# A minibinder against the NAD(+) synthetase of Campylobacter fetus

A phenylalanine sits in a loop of the NH(3)-dependent NAD(+) synthetase from Campylobacter fetus, between an isoleucine and an asparagine. That loop and the nearby helices form the target site for a 91-residue minibinder. All structures and effects on binding here come from computation, so they are informed guesses and not measurements.

Target sequence: MKDFKFLENKLLCFLDKYLKQSGASGFSIGVSGGLDSAIVATLCSKVAKTHALLMPTNSSNNLNLEDGLILCEKLDLEYEVINIEPIVQSFISVLDVTDKLRKANIIARVRMILLYDNSAKLGTLVAGTSNKSERLLGYGTIYGDTACALNPIGDIYKSDLFLFAKYLEIDENIINKAPSADLWEGQKDEDEIGFAYSSVDAVLKEFEKNDQRENLYAIFNKNLVDSVLDRVEKNSFKLNPVPIANIS

Starting binder: DIKFDDFDTSDMSDEEREFFERFKGLADRYNEKAEEKGLRELTDAAKFFLFRYTFDLEMTSKEVLELFIGTSLDQEEIEEFLEDDDFLDVN

At the outset, the binder's F49, L50 and L67 rest against that phenylalanine, F220, while its Y53 lies along the target helix bearing S198 and A202. Each step makes several substitutions in the template, meaning the best binder so far, and is judged against it.

## The patch around the target's F220

What do T43L, F49H, I69Q and S72T mean for target engagement? Probably weaker engagement. In helix 2 of the template, F49 lies against the target's E206, I219 and F220, and in helix 3, I69 makes a backbone hydrogen bond to its N221. The variant cannot be placed reliably. A polar histidine may suit the greasy patch poorly, though it is not tested alone.

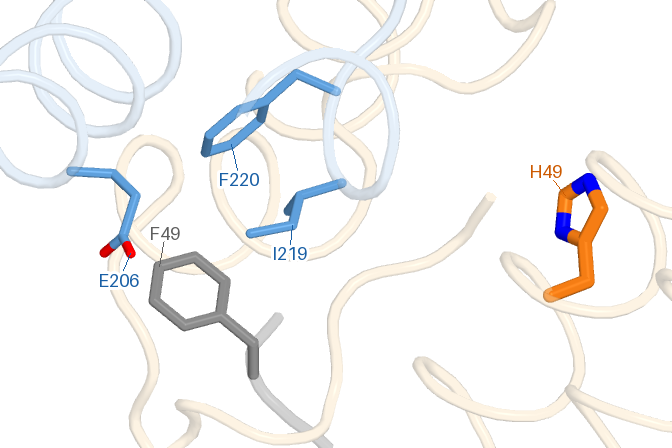
F49H near the target's E206, I219 and F220, with the variant laid onto the earlier pose; old side chains are gray, new ones orange and target residues blue. Each close-up shows one of several predicted models, with close polar atoms joined by dashes; the text counts only contacts that most of the models share.

With L50V, Y53V, E63L and F68H, would the binder hold on more firmly? No, it is predicted to hold less firmly, and its position becomes uncertain. Shortening L50 may pull it away from the target's I219 and F220. Valine also lacks the ring and hydroxyl of Y53, which leans on the target's A202 and K205 and hydrogen-bonds to the backbone of S198 and A202.

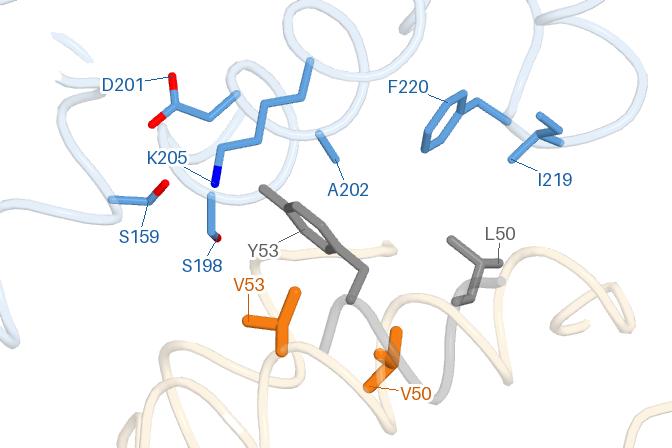
Y53V and L50V, with target residues including S198, A202, K205, I219 and F220.

What do F49A, L50F and L67Q do to the interaction? They loosen it in the prediction, leaving no dependable pose. All three binder positions touch the target's F220 in the template. Alanine removes a ring and glutamine brings polarity, which a larger residue at 50 apparently cannot offset.

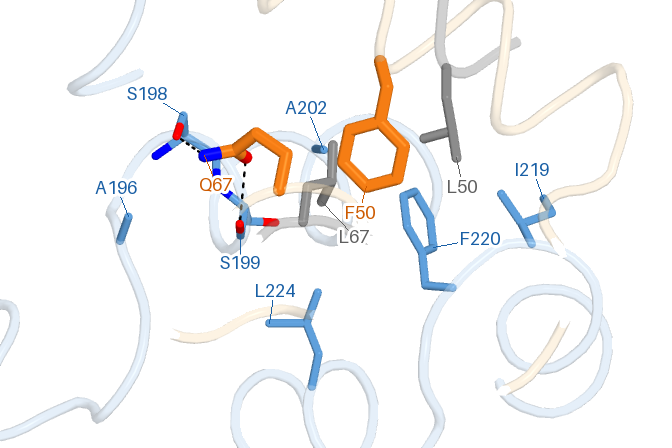
L67Q and L50F, with target residues including S199, I219 and F220.

## The target's N221 loop and the S159 edge

How do T71V, S72N and D74N affect engagement? It is probably far stronger, and this design becomes the template. T71 only grazed the target's F195, but the pose shifts and V71 nestles against S199, F220 and L224, its backbone hydrogen-bonding to that of N221. Exchanging a hydroxyl for a methyl plausibly suits this largely nonpolar spot, though the credit cannot be divided among the substitutions.

The binder's N72 also makes a backbone hydrogen bond to N221, which N74 just brushes. Its R40 now bonds to the target backbone at A218 and F220, and its T43 at A218. In exchange, F49 leaves the target's I219, and L50 eases away from I219 and F220.

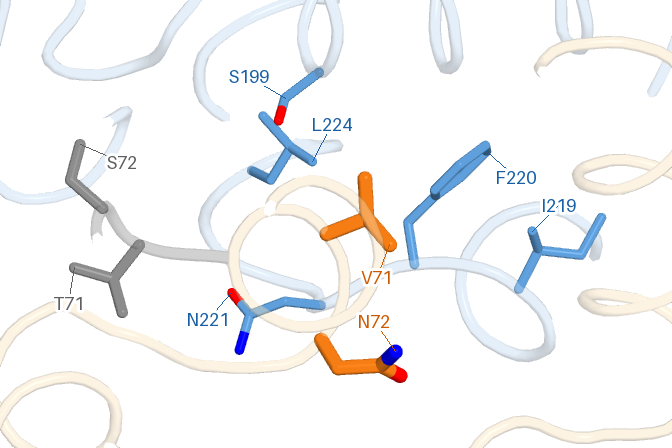
T71V and S72N near the target's S199, F220, N221 and L224, with the old binder laid onto the new pose.

Would L57W, Q75N and L82F give a firmer hold? No, a much weaker one is predicted. L57, in helix 2, rests on the target's S159 and D160. Tryptophan hydrogen-bonds to S159 but gives up D160, and the binder's Y53 loses its packing against the target's S198. N75 and F82 have little or no contact. The large ring may fit this edge badly, but the contacts hardly explain so steep a fall.

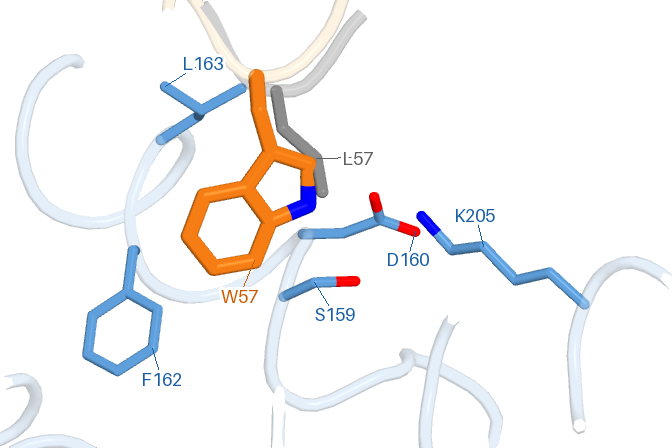
L57W, with target residues including S159, D160 and L163.

What happens to the interaction with E58A, L67E and V71F? It is predicted to loosen sharply, with no trustworthy placement. Phenylalanine may overfill the space V71 occupies by the target's F220 and L224. Meanwhile, L67E puts a charge where leucine meets the target's S198, and E58A trims the side chain that reaches its L163.

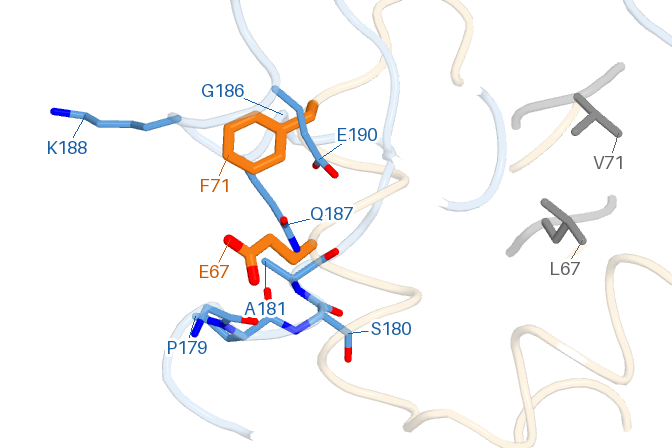
V71F and L67E, with the variant laid onto the earlier pose and target residues including A178, P179, S180 and K188.

## The target's A202, A218 and I219

What follows for engagement from A45K, F49Y, F55M and S61D? Probably stronger engagement, so these substitutions join the template. Y49 keeps phenylalanine's contacts with the target's A202, E206 and F220, reaches I219 as well, and hydrogen-bonds to the backbone of A202. K45 lies against I219, which alanine only skimmed. M55 grazes the target's K2, and D61 makes no lasting contact. The added hydroxyl and lysine's longer chain are both plausible contributors.

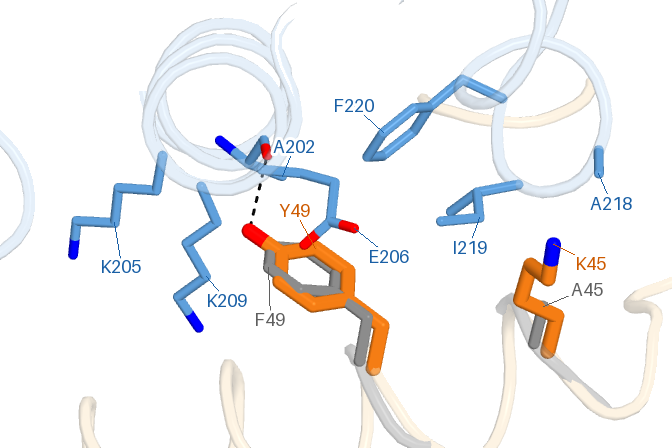
F49Y and A45K near the target's A202, E206, I219 and F220.

Would the binder grip more firmly with R40E, K45Y and E77K? No, far less firmly, by prediction. R40, in a binder loop, hydrogen-bonds to the target backbone at Y217, A218 and F220, whereas E40 loses touch. Arginine can donate hydrogen bonds to backbone carbonyls and glutamate cannot, which may explain much of the loss. Y45 also only skims the target's I219, K77 makes no contact, and N72 loses its bond to the target's N221.

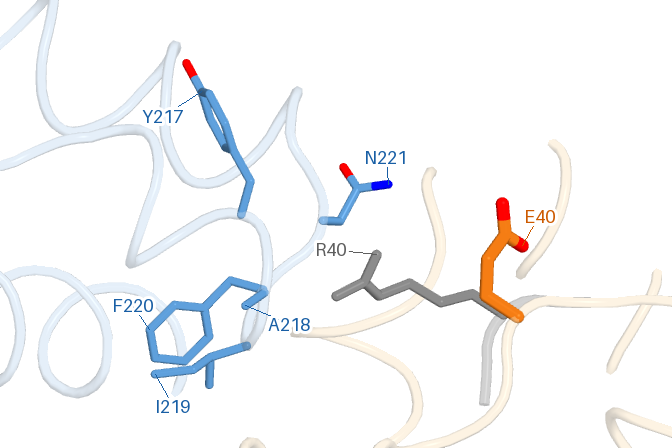
R40E beside the target's Y217, A218, I219, F220 and N221.

What do Y49F, L57S and G70E do to the interaction? The prediction is a much looser one. F49 keeps the ring contacts but loses the bond to the target's A202, and S57 lets go of S159 and D160. E70 gains hydrogen bonds to the target's A196, S199 and N221, and E58 a salt bridge to its K166. However, the binder's K45 and N72 lose their respective holds on I219 and N221. The new polar contacts apparently do not repay the losses.

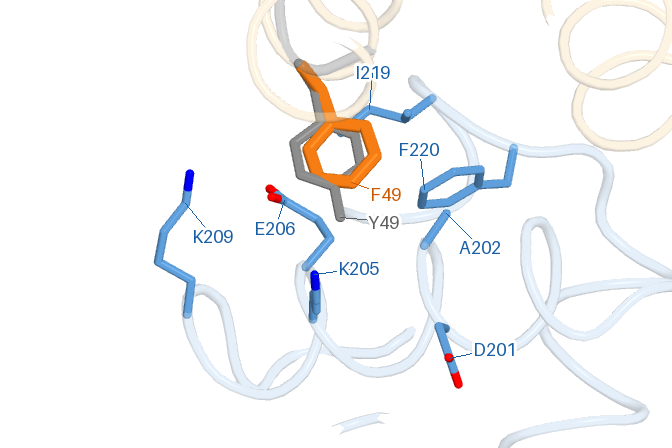
Y49F, with target residues including A202, E206, I219 and F220.

How does engagement respond to A46L, L73H and E77H? It is probably far weaker. Alanine at 46 already meets the target's I219, and leucine extends to F220, but the binder's R40 loses its backbone bonds to Y217, A218 and F220. H73 brushes the target's N221 as leucine did, and H77 drifts clear. The added bulk at 46 may displace the arginine, although any of the substitutions could be responsible.

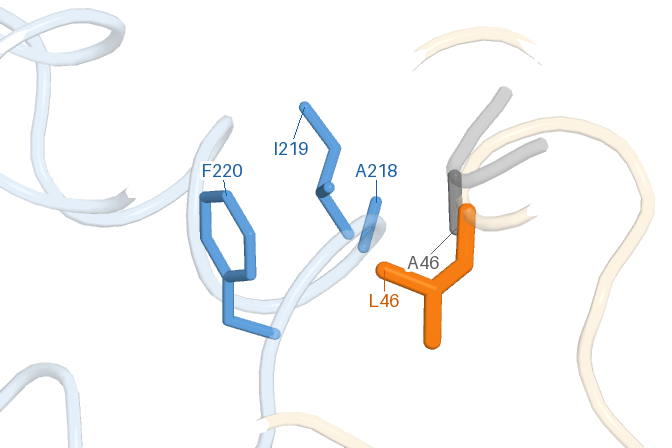
A46L beside the target's A218, I219 and F220.

Is the hold firmer with T43S, Y49F, G70S and V71A? No, it is expected to be less firm. S43 preserves the hydrogen bond to the target's A218, and S70 touches as lightly as glycine did. F49, however, forfeits the bond to the target's A202, while A71 keeps F220 and N221 but falls short of S199 and L224. The lost hydroxyl and the smaller side chain at 71 are the likeliest causes.

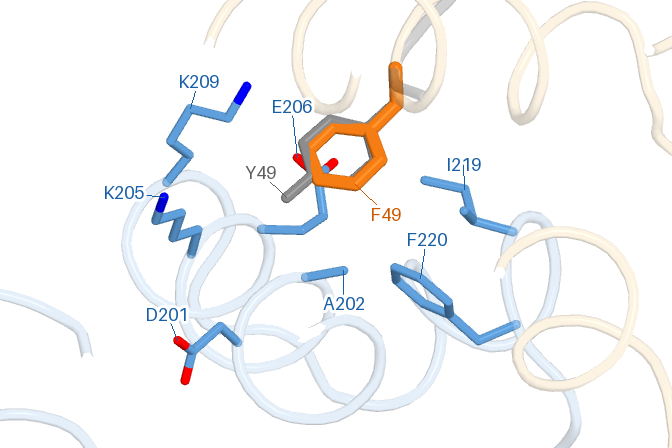
Y49F, shown with the target's A202, K205, E206 and F220 among others.

## Along the binder's helices 2 and 3

What is the effect of L57H, E58D and E77D on the interaction? The model has it loosening. H57 hydrogen-bonds to the target's S159, D160 and K205 but gives up leucine's packing on D160. The shorter D58 scarcely reaches the target's L163, and D77 loses a faint contact with its N221. As with tryptophan at 57, added hydrogen bonds bring no net gain, perhaps because water satisfies these polar groups just as well.

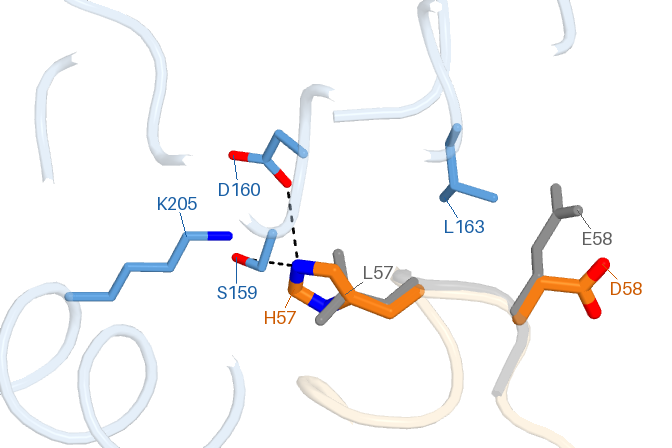
L57H and E58D near the target's S159, D160, L163 and K205.

Where do E16D, Y53V, L57A and Q75L leave engagement? Probably far weaker. V53 loses all of tyrosine's hold on the target's S198, D201, A202 and K205, and A57 retreats from S159 and D160. L75 gains the target's G194, and D16 stays out of contact. The binder's E58 and V71 also slip off L163 and L224, respectively. Shrinking side chains on neighboring helical turns likely leaves this face without enough reach.

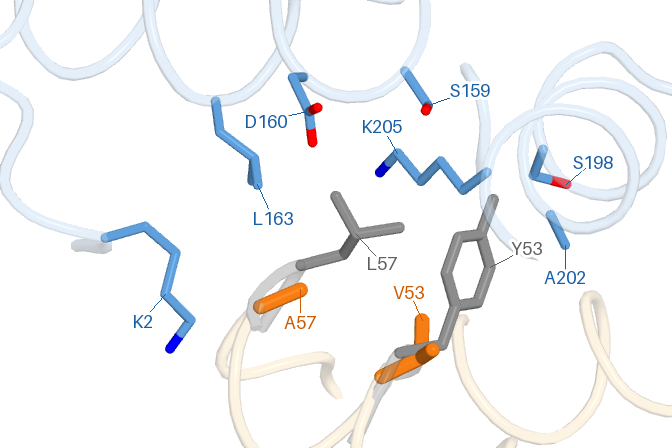
Y53V and L57A, with target residues including S159, D160, S198, A202 and K205.

Would Y53L, D56E, V71A and E77Q make the binder cling more firmly? No, it is predicted to cling far less firmly, and no reliable pose emerges. Leucine cannot reproduce the hydrogen bonds of Y53, and alanine offers the target's F220 and L224 less than V71 does. D56E keeps the charge but lengthens the side chain that forms a salt bridge with the target's K2. Their separate effects are unknown.

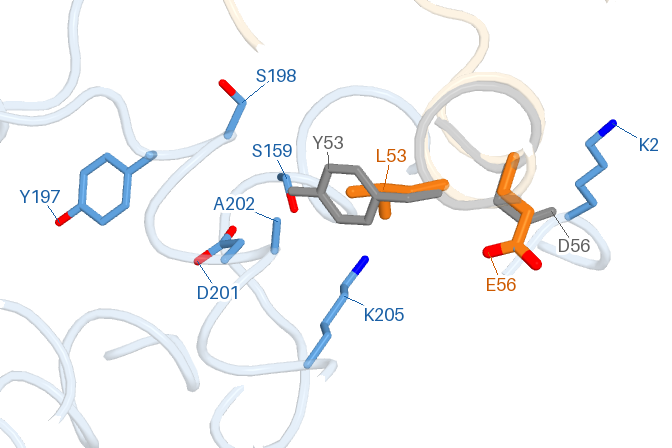
Y53L and D56E, with target residues including K2, S198, A202 and K205.

What do Y49F, V71A and N72R do to the interaction? They are predicted to loosen it. Again F49 loses the bond to the target's A202, and A71 the contacts with S199 and L224. R72 trades asparagine's bond to N221 for bonds to the target backbone at A218 and I219, while the binder's G70 and L73 gain backbone bonds to N221. Its R40 loses its own backbone bonds, so the arginines may be competing for the same stretch.

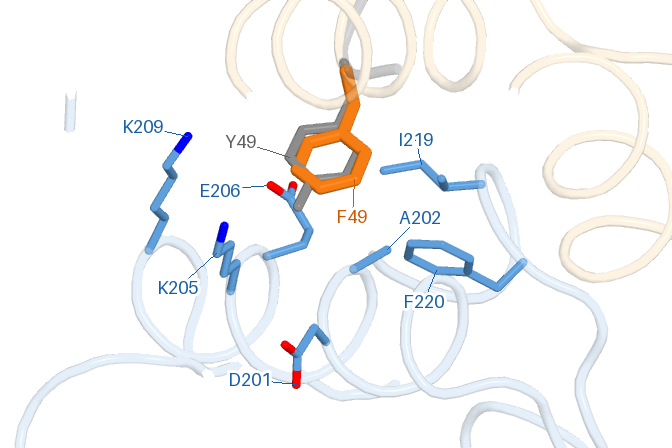
Y49F, drawn with target residues including A202, E206, I219 and F220.

What do K45A, Y49T and L50D imply for engagement? Probably much weaker engagement, with the binder's placement unresolved. Alanine gives up the reach of K45 to the target's I219, and threonine removes the ring that spans its A202, E206, I219 and F220. L50 only grazes the target's F220 in this template, but a charge beside that ring is likely unwelcome.

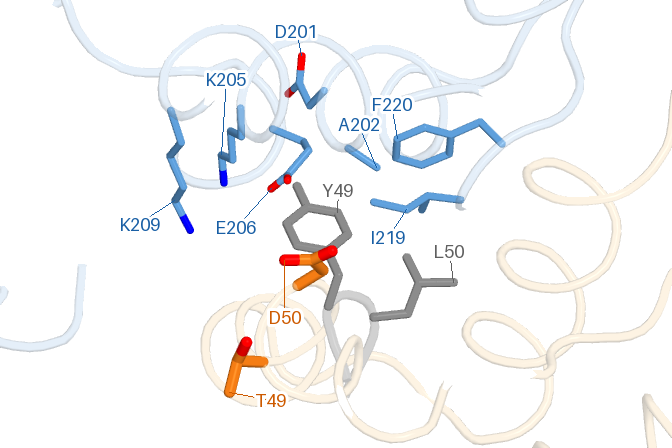
Y49T and L50D near the target's A202, I219 and F220, with the variant laid onto the earlier pose.

## The whole interface

The best design carries T71V, S72N and D74N together with A45K, F49Y, F55M and S61D. It is predicted to bind far better than the starting binder, with a confidently modelled interface.

Final binder: DIKFDDFDTSDMSDEEREFFERFKGLADRYNEKAEEKGLRELTDKAKFYLFRYTMDLEMTDKEVLELFIGVNLNQEEIEEFLEDDDFLDVN

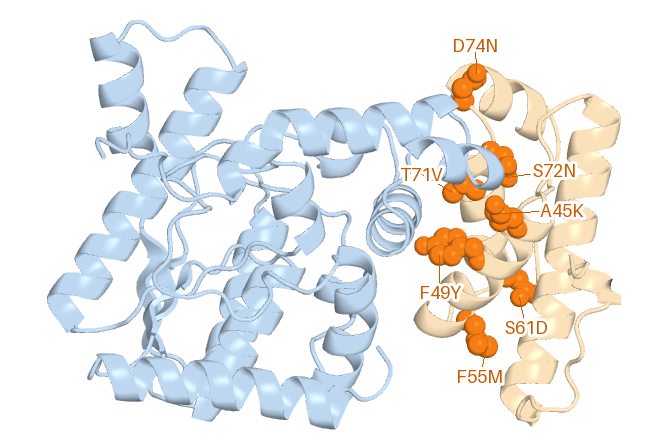
The final complex, with the target pale blue, the binder pale orange and side chains that differ from the start as orange spheres.

What does this target want from a binder? Since substitutions always come in groups, the preferences are inferred. The predictions favor tyrosines at binder positions 49 and 53, with rings lying along the target's A202 helix and hydroxyls available to its backbone. They favor a compact nonpolar valine at 71, against the target's F220 and L224, with the binder backbone at 71 and 72 bonding to N221.

Around this core, they favor arginine at 40 and a small hydroxyl side chain at 43 for the target backbone near A218, and lysine at 45 and alanine at 46 against I219. Leucines at 57 and 67, aspartate at 56 facing the target's K2, and glutamate at 58 reaching its L163 complete the modelled interface.

The predictions argue against removing either tyrosine ring, shrinking or greatly enlarging 57 or 71, placing acidic residues at 40, 50 or 67, and crowding R40. Extra hydrogen bonds are not favored when they come at the expense of these contacts.